How can a nanobody grip a surface where greasy side chains lie among positive charges? This site on an HPr domain-containing protein from Anaerovibrio mixes helical methionines with lysines, an arginine and exposed loops, and any polar group buried on binding needs a partner to replace its water. All structures here are computed, and each mutation's effect is inferred from a model's assessment of the interface, not measured.

Target: MQELNLKVLNKPGLHARPAKELVKFNKGIESDVVIKFNGKSANIKSMMAVMALGAKQDAEVTVTIEGPDEADVAKAVTEMFANGFGFPDEL

Starting nanobody: QLQLVESGGGLVQAGGSMRLSCAASGSITNYVMGWHRQAPGKQRELVAAILDGVTDYDDSVKGRFTISRDNTKNTVYLQMNSLKVEDTAVYYCARSDGGYDLKWDYWGQGTQVTVSS

Backbone model:
């Protein structure tokens, strides 16, 4: 199991665009990825759950990753948060 | 100001099907569109959402309801199959403009769906 502490950099937070990218990313992996914030948890397979976390800009989230590809997934997730999920206009 | 108008509700027997439509007065492209419902004495709940072909559903309707949209008509649909009495509610269409919370910025007036046993 991998456990990451990451920061939401996007000005609109973990809104619909990052949430959709996480759903797309989940389709290409075997690990379970769960984001935890403020007592709530969201598996990244659910766009509605990710958005409902309420993670605004600068929110610090815990991401747990468990599965056969967890090391590679942890690296990719770290990069996704760092690059604003591919939306540099939001940074 | 964007207006959303739901239609297609009515009375249906349990096990039946119904399709709801939501006509928007403006573009729905690149926005999260959602269907909510409110049963008597209950809080409004999100049952389905769609963005760019990515869909998500509440567990209570998964496998029975399908959200879709036609961007050329600015219309969102909810196909409801295998309807149950507990699906009885006022159904609302909503648009979210994409804040960090799942916040719904525009709402329709609702359409009643009544499922009889």
């Amino acid at each position: 199991m991998q456990e990451l502490n990451l920061k939401v950099l996007n000005k609109p937070g973990l809104h619909a665009r990052p949430a959709k990218e996480l759903v797309k990313f989940n389709k290409g992996i075997e690990s379970d990825v769960v984001i935890k914030f403020n007592g709530k948890s969201a598996n990244i397979k659910s766009m509605m759950a990710v958005m409902a976390l309420g993670a605004k800009q600068d929110a610090e989230v815990t991401v747990t990753i468990e599965g056969p590809d967890e090391a590679d997934v942890a690296k990719a997730v770290t990069e996704m948060f760092a690059n604003g999920f591919g939306f540099p206009d939001e940074l | 100001q964007l207006q959303l108008v739901e239609s297609g509700g009515g009375l249906v027997q349990a096990g039946g099907s119904m399709r709801l439509s939501c006509a928007a007065s403006g573009s729905i492209t690149n926005y999260v569109m959602g269907w909510h419902r409110q049963a008597p004495g209950k809080q409004r709940e999100l049952v389905a959402a769609i963005l760019d072909g990515v869909t998500d559903y509440d567990d209570s309707v998964k496998g029975r309801f399908t959200i879709s949209r036609d961007n050329t008509k600015n219309t969102v649909y909810l196909q409801m199959n295998s309807l149950k009495v507990e699906d009885t509610a006022v159904y609302y269409c909503a648009r979210s403009d994409g804040g960090y919370d799942l916040k719904w910025d525009y709402w329709g007036q609702g359409t009643q769906v009544t499922v009889s046993s």

Numbering is sequential along each chain, not by antibody convention. Each design is made from and compared with the template, the best design so far.

## Design 1

Problem: What does Y57D/Y100G do, removing aromatic rings from the binder's CDR2 and CDR3 loops?

Solution: The prediction stays about level, and the template stands. Binder position 57 grazes target M48 either way. Binder Y100 lies against target G13, G54, A55 and K56, with a backbone hydrogen bond to P12. Glycine gives these up, but a new salt bridge from binder D101 to target K56 may compensate.

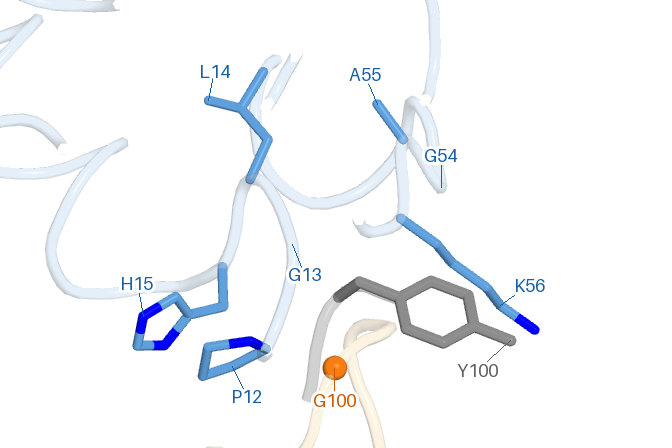
Y100G, with the old side chain gray, the new residue orange, and target P12–H15 and G54–K56 blue. Here and below, any dashes link polar atoms that lie close in one sampled model; some don't hold up in repeat predictions, and the text doesn't count them.

## Design 2

Problem: How does Y100S fare alone?

Solution: It roughly ties and is not kept. The small serine rests on target H15 in place of tyrosine's broader contacts, suggesting that the ring is dispensable.

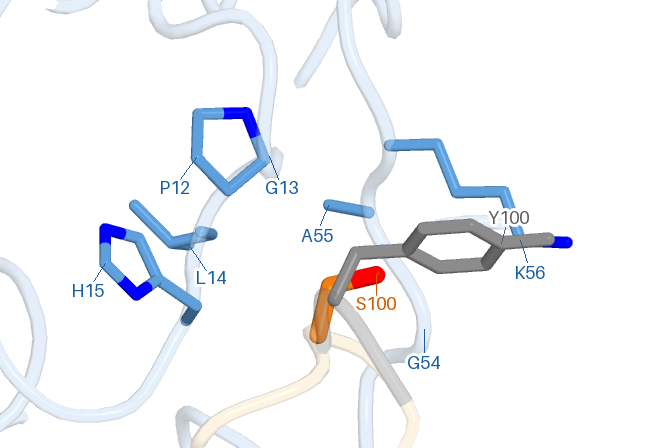
Y100S beside target P12–H15 and G54–K56.

## Design 3

Problem: What follows from D52S/L102T, placing small hydroxyl side chains in CDR2 and CDR3?

Solution: It comes out far behind, and the model cannot place the binder reliably. Serine lacks the charge for D52's salt bridge with target K20, and threonine is more polar than the leucine that lay against target M51. Either change could be responsible.

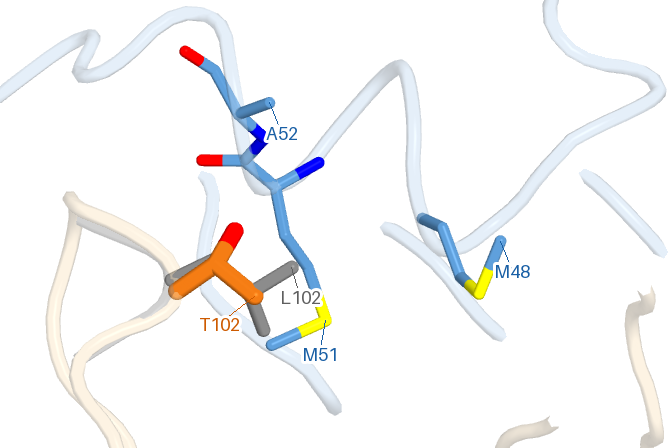
L102T with target M48, M51 and A52.

## Design 4

Problem: Does the added bulk of I50W in CDR2 matter?

Solution: Hardly, by the model, so the template stays. Both side chains only skim target M47, which may explain the tolerance. Elsewhere, binder Y100 gains a backbone hydrogen bond with target G54, while binder D52 loses packing against target K20.

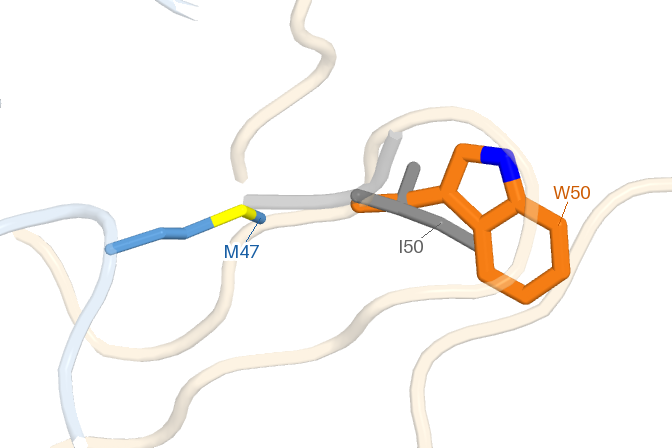
I50W near target M47.

## Design 5

Problem: What happens when L51K puts a positive charge in CDR2?

Solution: The design is less likely to bind, by the model. L51 nestles against target A16, K20 and M47, whereas lysine meets target M51 in a different binding orientation. A greasy spot beside K20 probably suits another positive charge poorly.

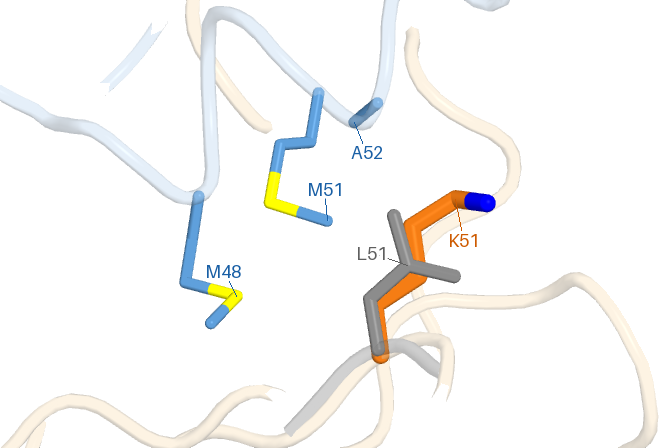
L51K near target M48, M51 and A52, with the old binder laid onto the new pose.

## Design 6

Problem: And D56I, exchanging a CDR2 acid for a hydrocarbon?

Solution: It falls far behind, with no dependable predicted complex. D56 hydrogen-bonds to target S46 and the backbone of M48. Isoleucine's side chain can do neither, and would presumably leave those polar groups without a partner.

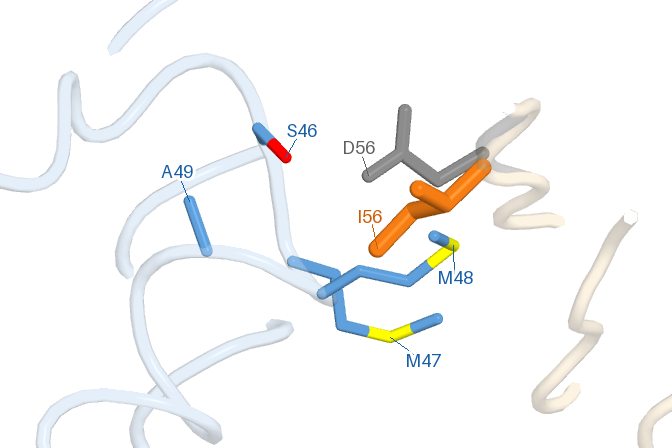
D56I laid onto the earlier design's pose, with target S46–A49.

## Design 7

Problem: What comes of shortening a CDR3 side chain with L102V?

Solution: It comes out ahead in the prediction and becomes the template. Leucine contacts target M51, while valine reaches both M48 and M51, and binder W104 also settles onto M48. The compact side chain may let the loop fit closer, apparently outweighing a new approach between the like charges of binder K62 and target K45.

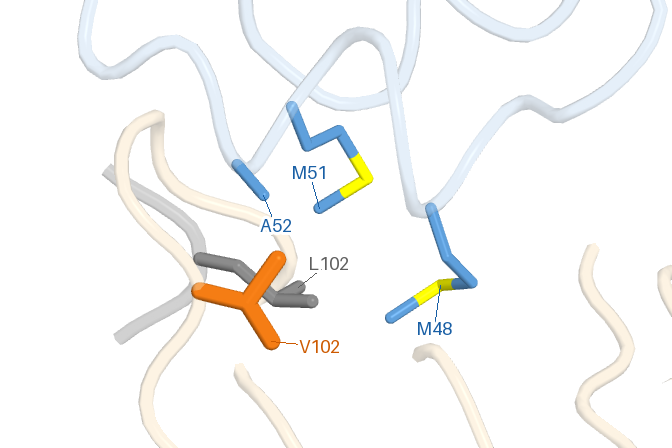
L102V beside target M48, M51 and A52.

## Design 8

Problem: Next door, how does the hydrophobic mutation D101I perform?

Solution: The model finds it much less likely to bind. Aspartate only brushes target M51, A52 and G54. Isoleucine presses on M51, but binder V102 leaves target M48 and binder G98 loses its backbone hydrogen bond to target A16. The new contact seems to cost the loop its wider fit.

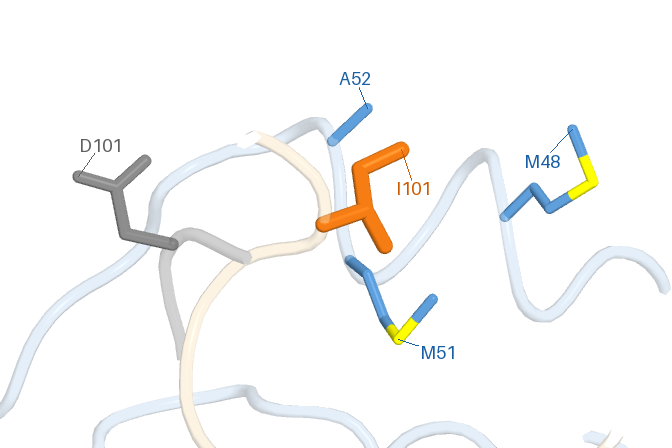
D101I near target M48, M51 and A52, with the old binder laid onto the new pose.

## Design 9

Problem: What does N30D, adding an acid to CDR1, change?

Solution: It moves ahead in the prediction and is carried forward. Neither residue touches the target consistently, so direct contacts do not explain this. Binder K62 no longer sits near target K45, and extra negative charge may suit this lysine-rich surface.

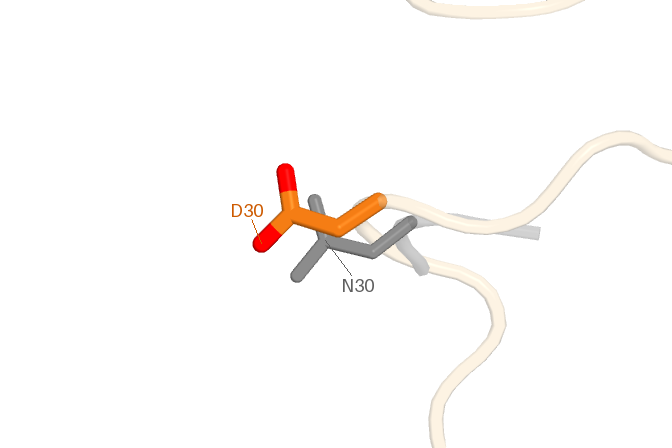
N30D, with no target residue close enough to draw.

## Design 10

Problem: How does D52Q/W104I, spanning CDR2 and CDR3, compare?

Solution: It lands far behind, without a convincing modelled complex. Neutral glutamine cannot keep the salt bridge to target K20, and isoleucine lacks the broad ring that covered target M48. This design cannot separate the two effects.

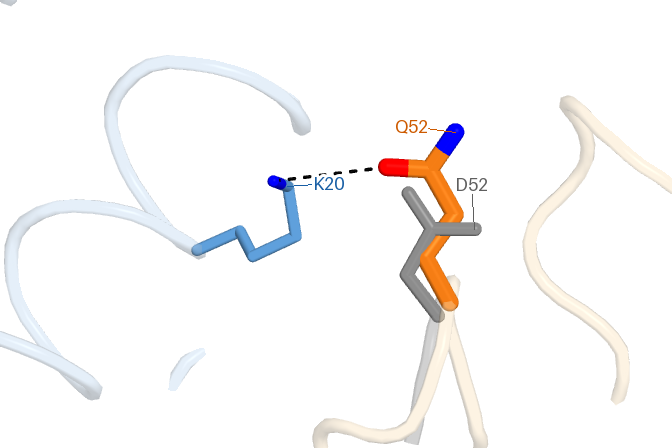
D52Q with target K20.

## Design 11

Problem: What if L51F/G99Q enlarges residues in CDR2 and CDR3?

Solution: The pair is more likely to bind, by the model, and both mutations join the template. F51 keeps leucine's contacts with target A16, K20 and M47 and adds R17, whose flat charged group can pair well with an aromatic ring. Q99, like glycine, makes only glancing contact. Binder V32 gains target M48 and binder D101 gains a backbone hydrogen bond to target M51, though binder Y100 loses one to target G54. Neither mutation can be credited alone.

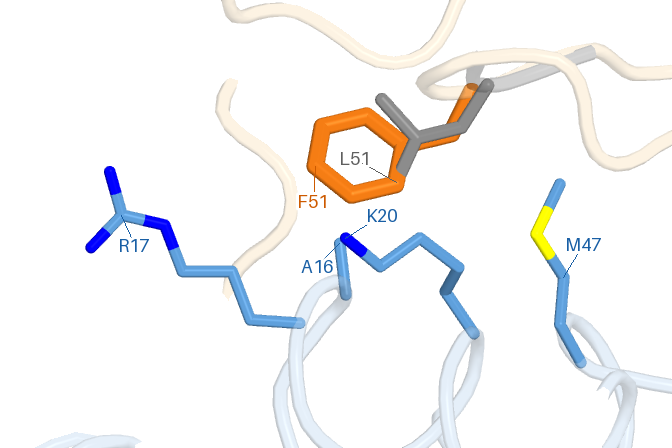
L51F among target A16, R17, K20 and M47.

## Design 12

Problem: What does W104Q do by itself in CDR3?

Solution: It drops far behind in the prediction. Tryptophan rests on target M48, but glutamine finds no lasting contact. Binder G98 loses its backbone bond to target A16, and binder Y100 moves from target G54 and A55 toward A16 and R17. The ring probably both covers the methionine and positions the loop.

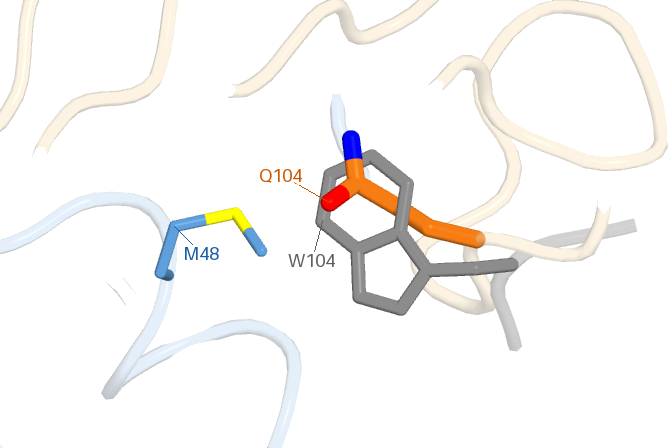
W104Q beside target M48.

## Design 13

Problem: What about F51L/Y100V, restoring the CDR2 leucine while shrinking a CDR3 residue?

Solution: The prediction is about even, so the template retains F51 and Y100. Leucine gives up target R17. Valine keeps target G54 and K56 and trades A55 for G13, L14 and H15, while binder D101 gains a salt bridge with target K40. Either these changes offset each other or phenylalanine matters little.

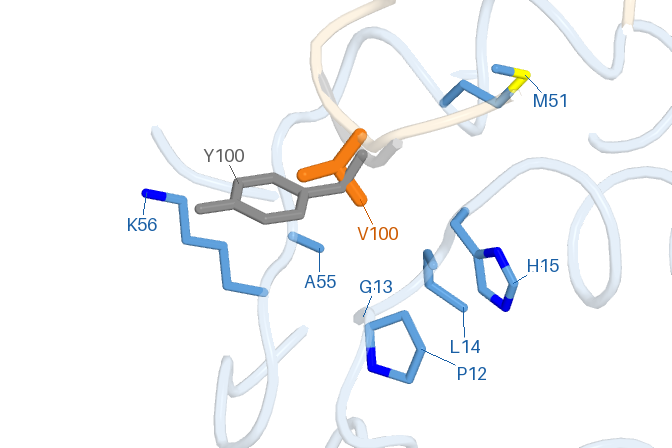
Y100V with target P12–H15, M51, A55 and K56.

## Design 14

Problem: How does CDR2 respond to the longer side chains of A49L/V54Q?

Solution: Binding becomes far less likely, by the model. L49 adds target M47 to alanine's M48 contact, while Q54 keeps target K20, V23 and M47 but loses K24. The binder shifts, gaining some contacts but breaking the bond from its G98 to target A16. Crowding at 49 or polarity at 54 could be the cause.

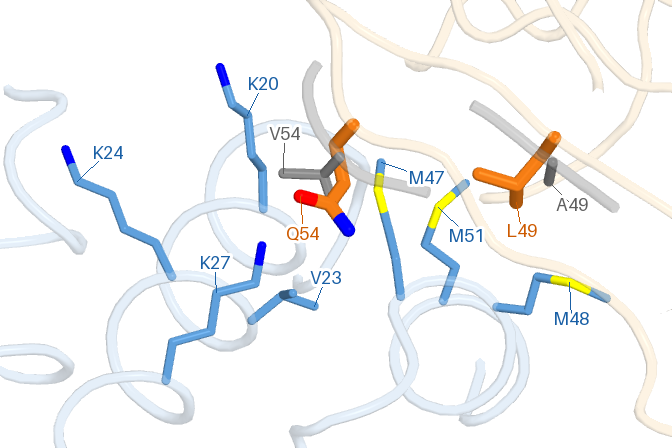
A49L/V54Q with target K20, V23, K24, K27, M47, M48 and M51.

## Design 15

Problem: Where does V54I/D56T, also in CDR2, finish?

Solution: Far behind in the prediction. I54 loses target K24. T56 still touches target M48 but forms neither of aspartate's hydrogen bonds. Together with D56I, this points toward the lost bonds, although V54I may contribute.

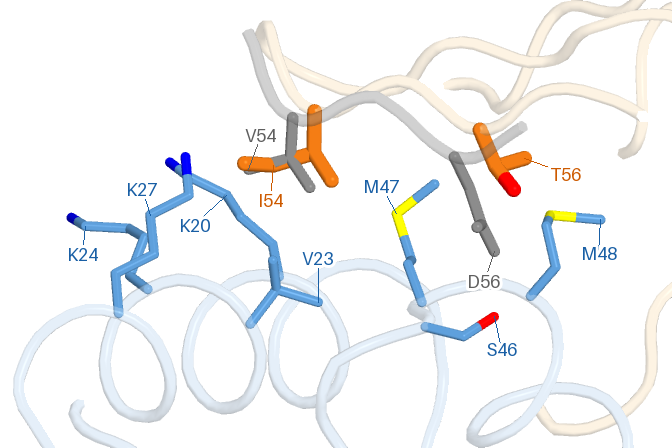
V54I/D56T with target K20, V23, K24, K27 and S46–M48.

## Design 16

Problem: What is the effect of D52H alone in CDR2?

Solution: It trails the template by a wide margin in the prediction. Histidine still leans on target K20, but the salt bridge is gone. Binder V32 also moves from target M48 to M51, and binder D101 loses its backbone bond to M51. As with the designs carrying serine or glutamine here, the missing negative charge is a likely explanation.

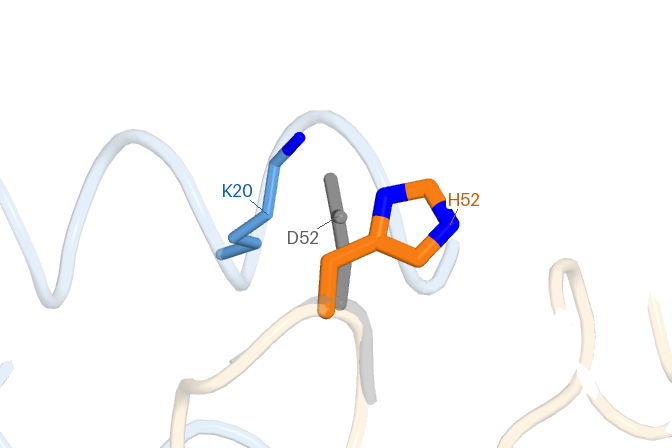
D52H beside target K20.

## The resulting design

The best design overall is design 11, which carries N30D/L51F/G99Q/L102V. It comes out far ahead of the start, with a confidently predicted interface.

Final sequence: QLQLVESGGGLVQAGGSMRLSCAASGSITDYVMGWHRQAPGKQRELVAAIFDGVTDYDDSVKGRFTISRDNTKNTVYLQMNSLKVEDTAVYYCARSDGQYDVKWDYWGQGTQVTVSS

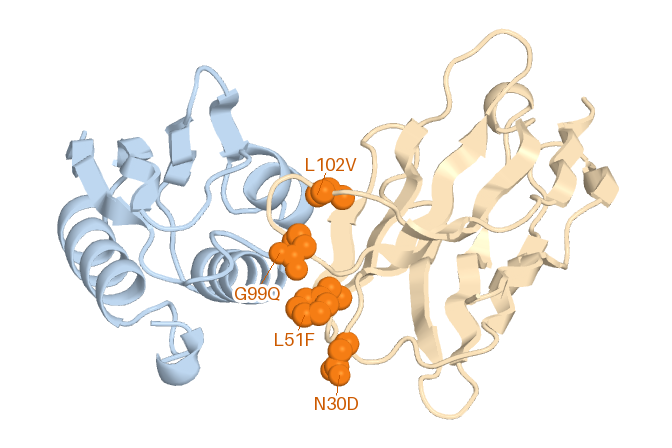
The whole final complex, with the target pale blue, the binder pale orange and side chains that differ from the start as orange spheres.

The predictions favor a hydrophobic cover for the target's methionines. Binder V32, L46, A49, V102 and W104 surround target M48, with compact valine preferred over leucine at 102 and tryptophan over glutamine at 104. Phenylalanine or leucine at binder position 51, together with V54, covers target M47 and the neighboring helix.

They also favor two aspartates on the binder: D52 to pair with target K20, and D56 to hydrogen-bond with target S46 and the M48 backbone. An acid at binder position 30 helps without direct contact, while positions 50, 57 and 100 appear tolerant of the changes tried.

By the model, a binder should avoid losing either anchoring aspartate or W104, placing lysine at 51 or isoleucine at 101, and combining a larger residue at 49 with a polar one at 54.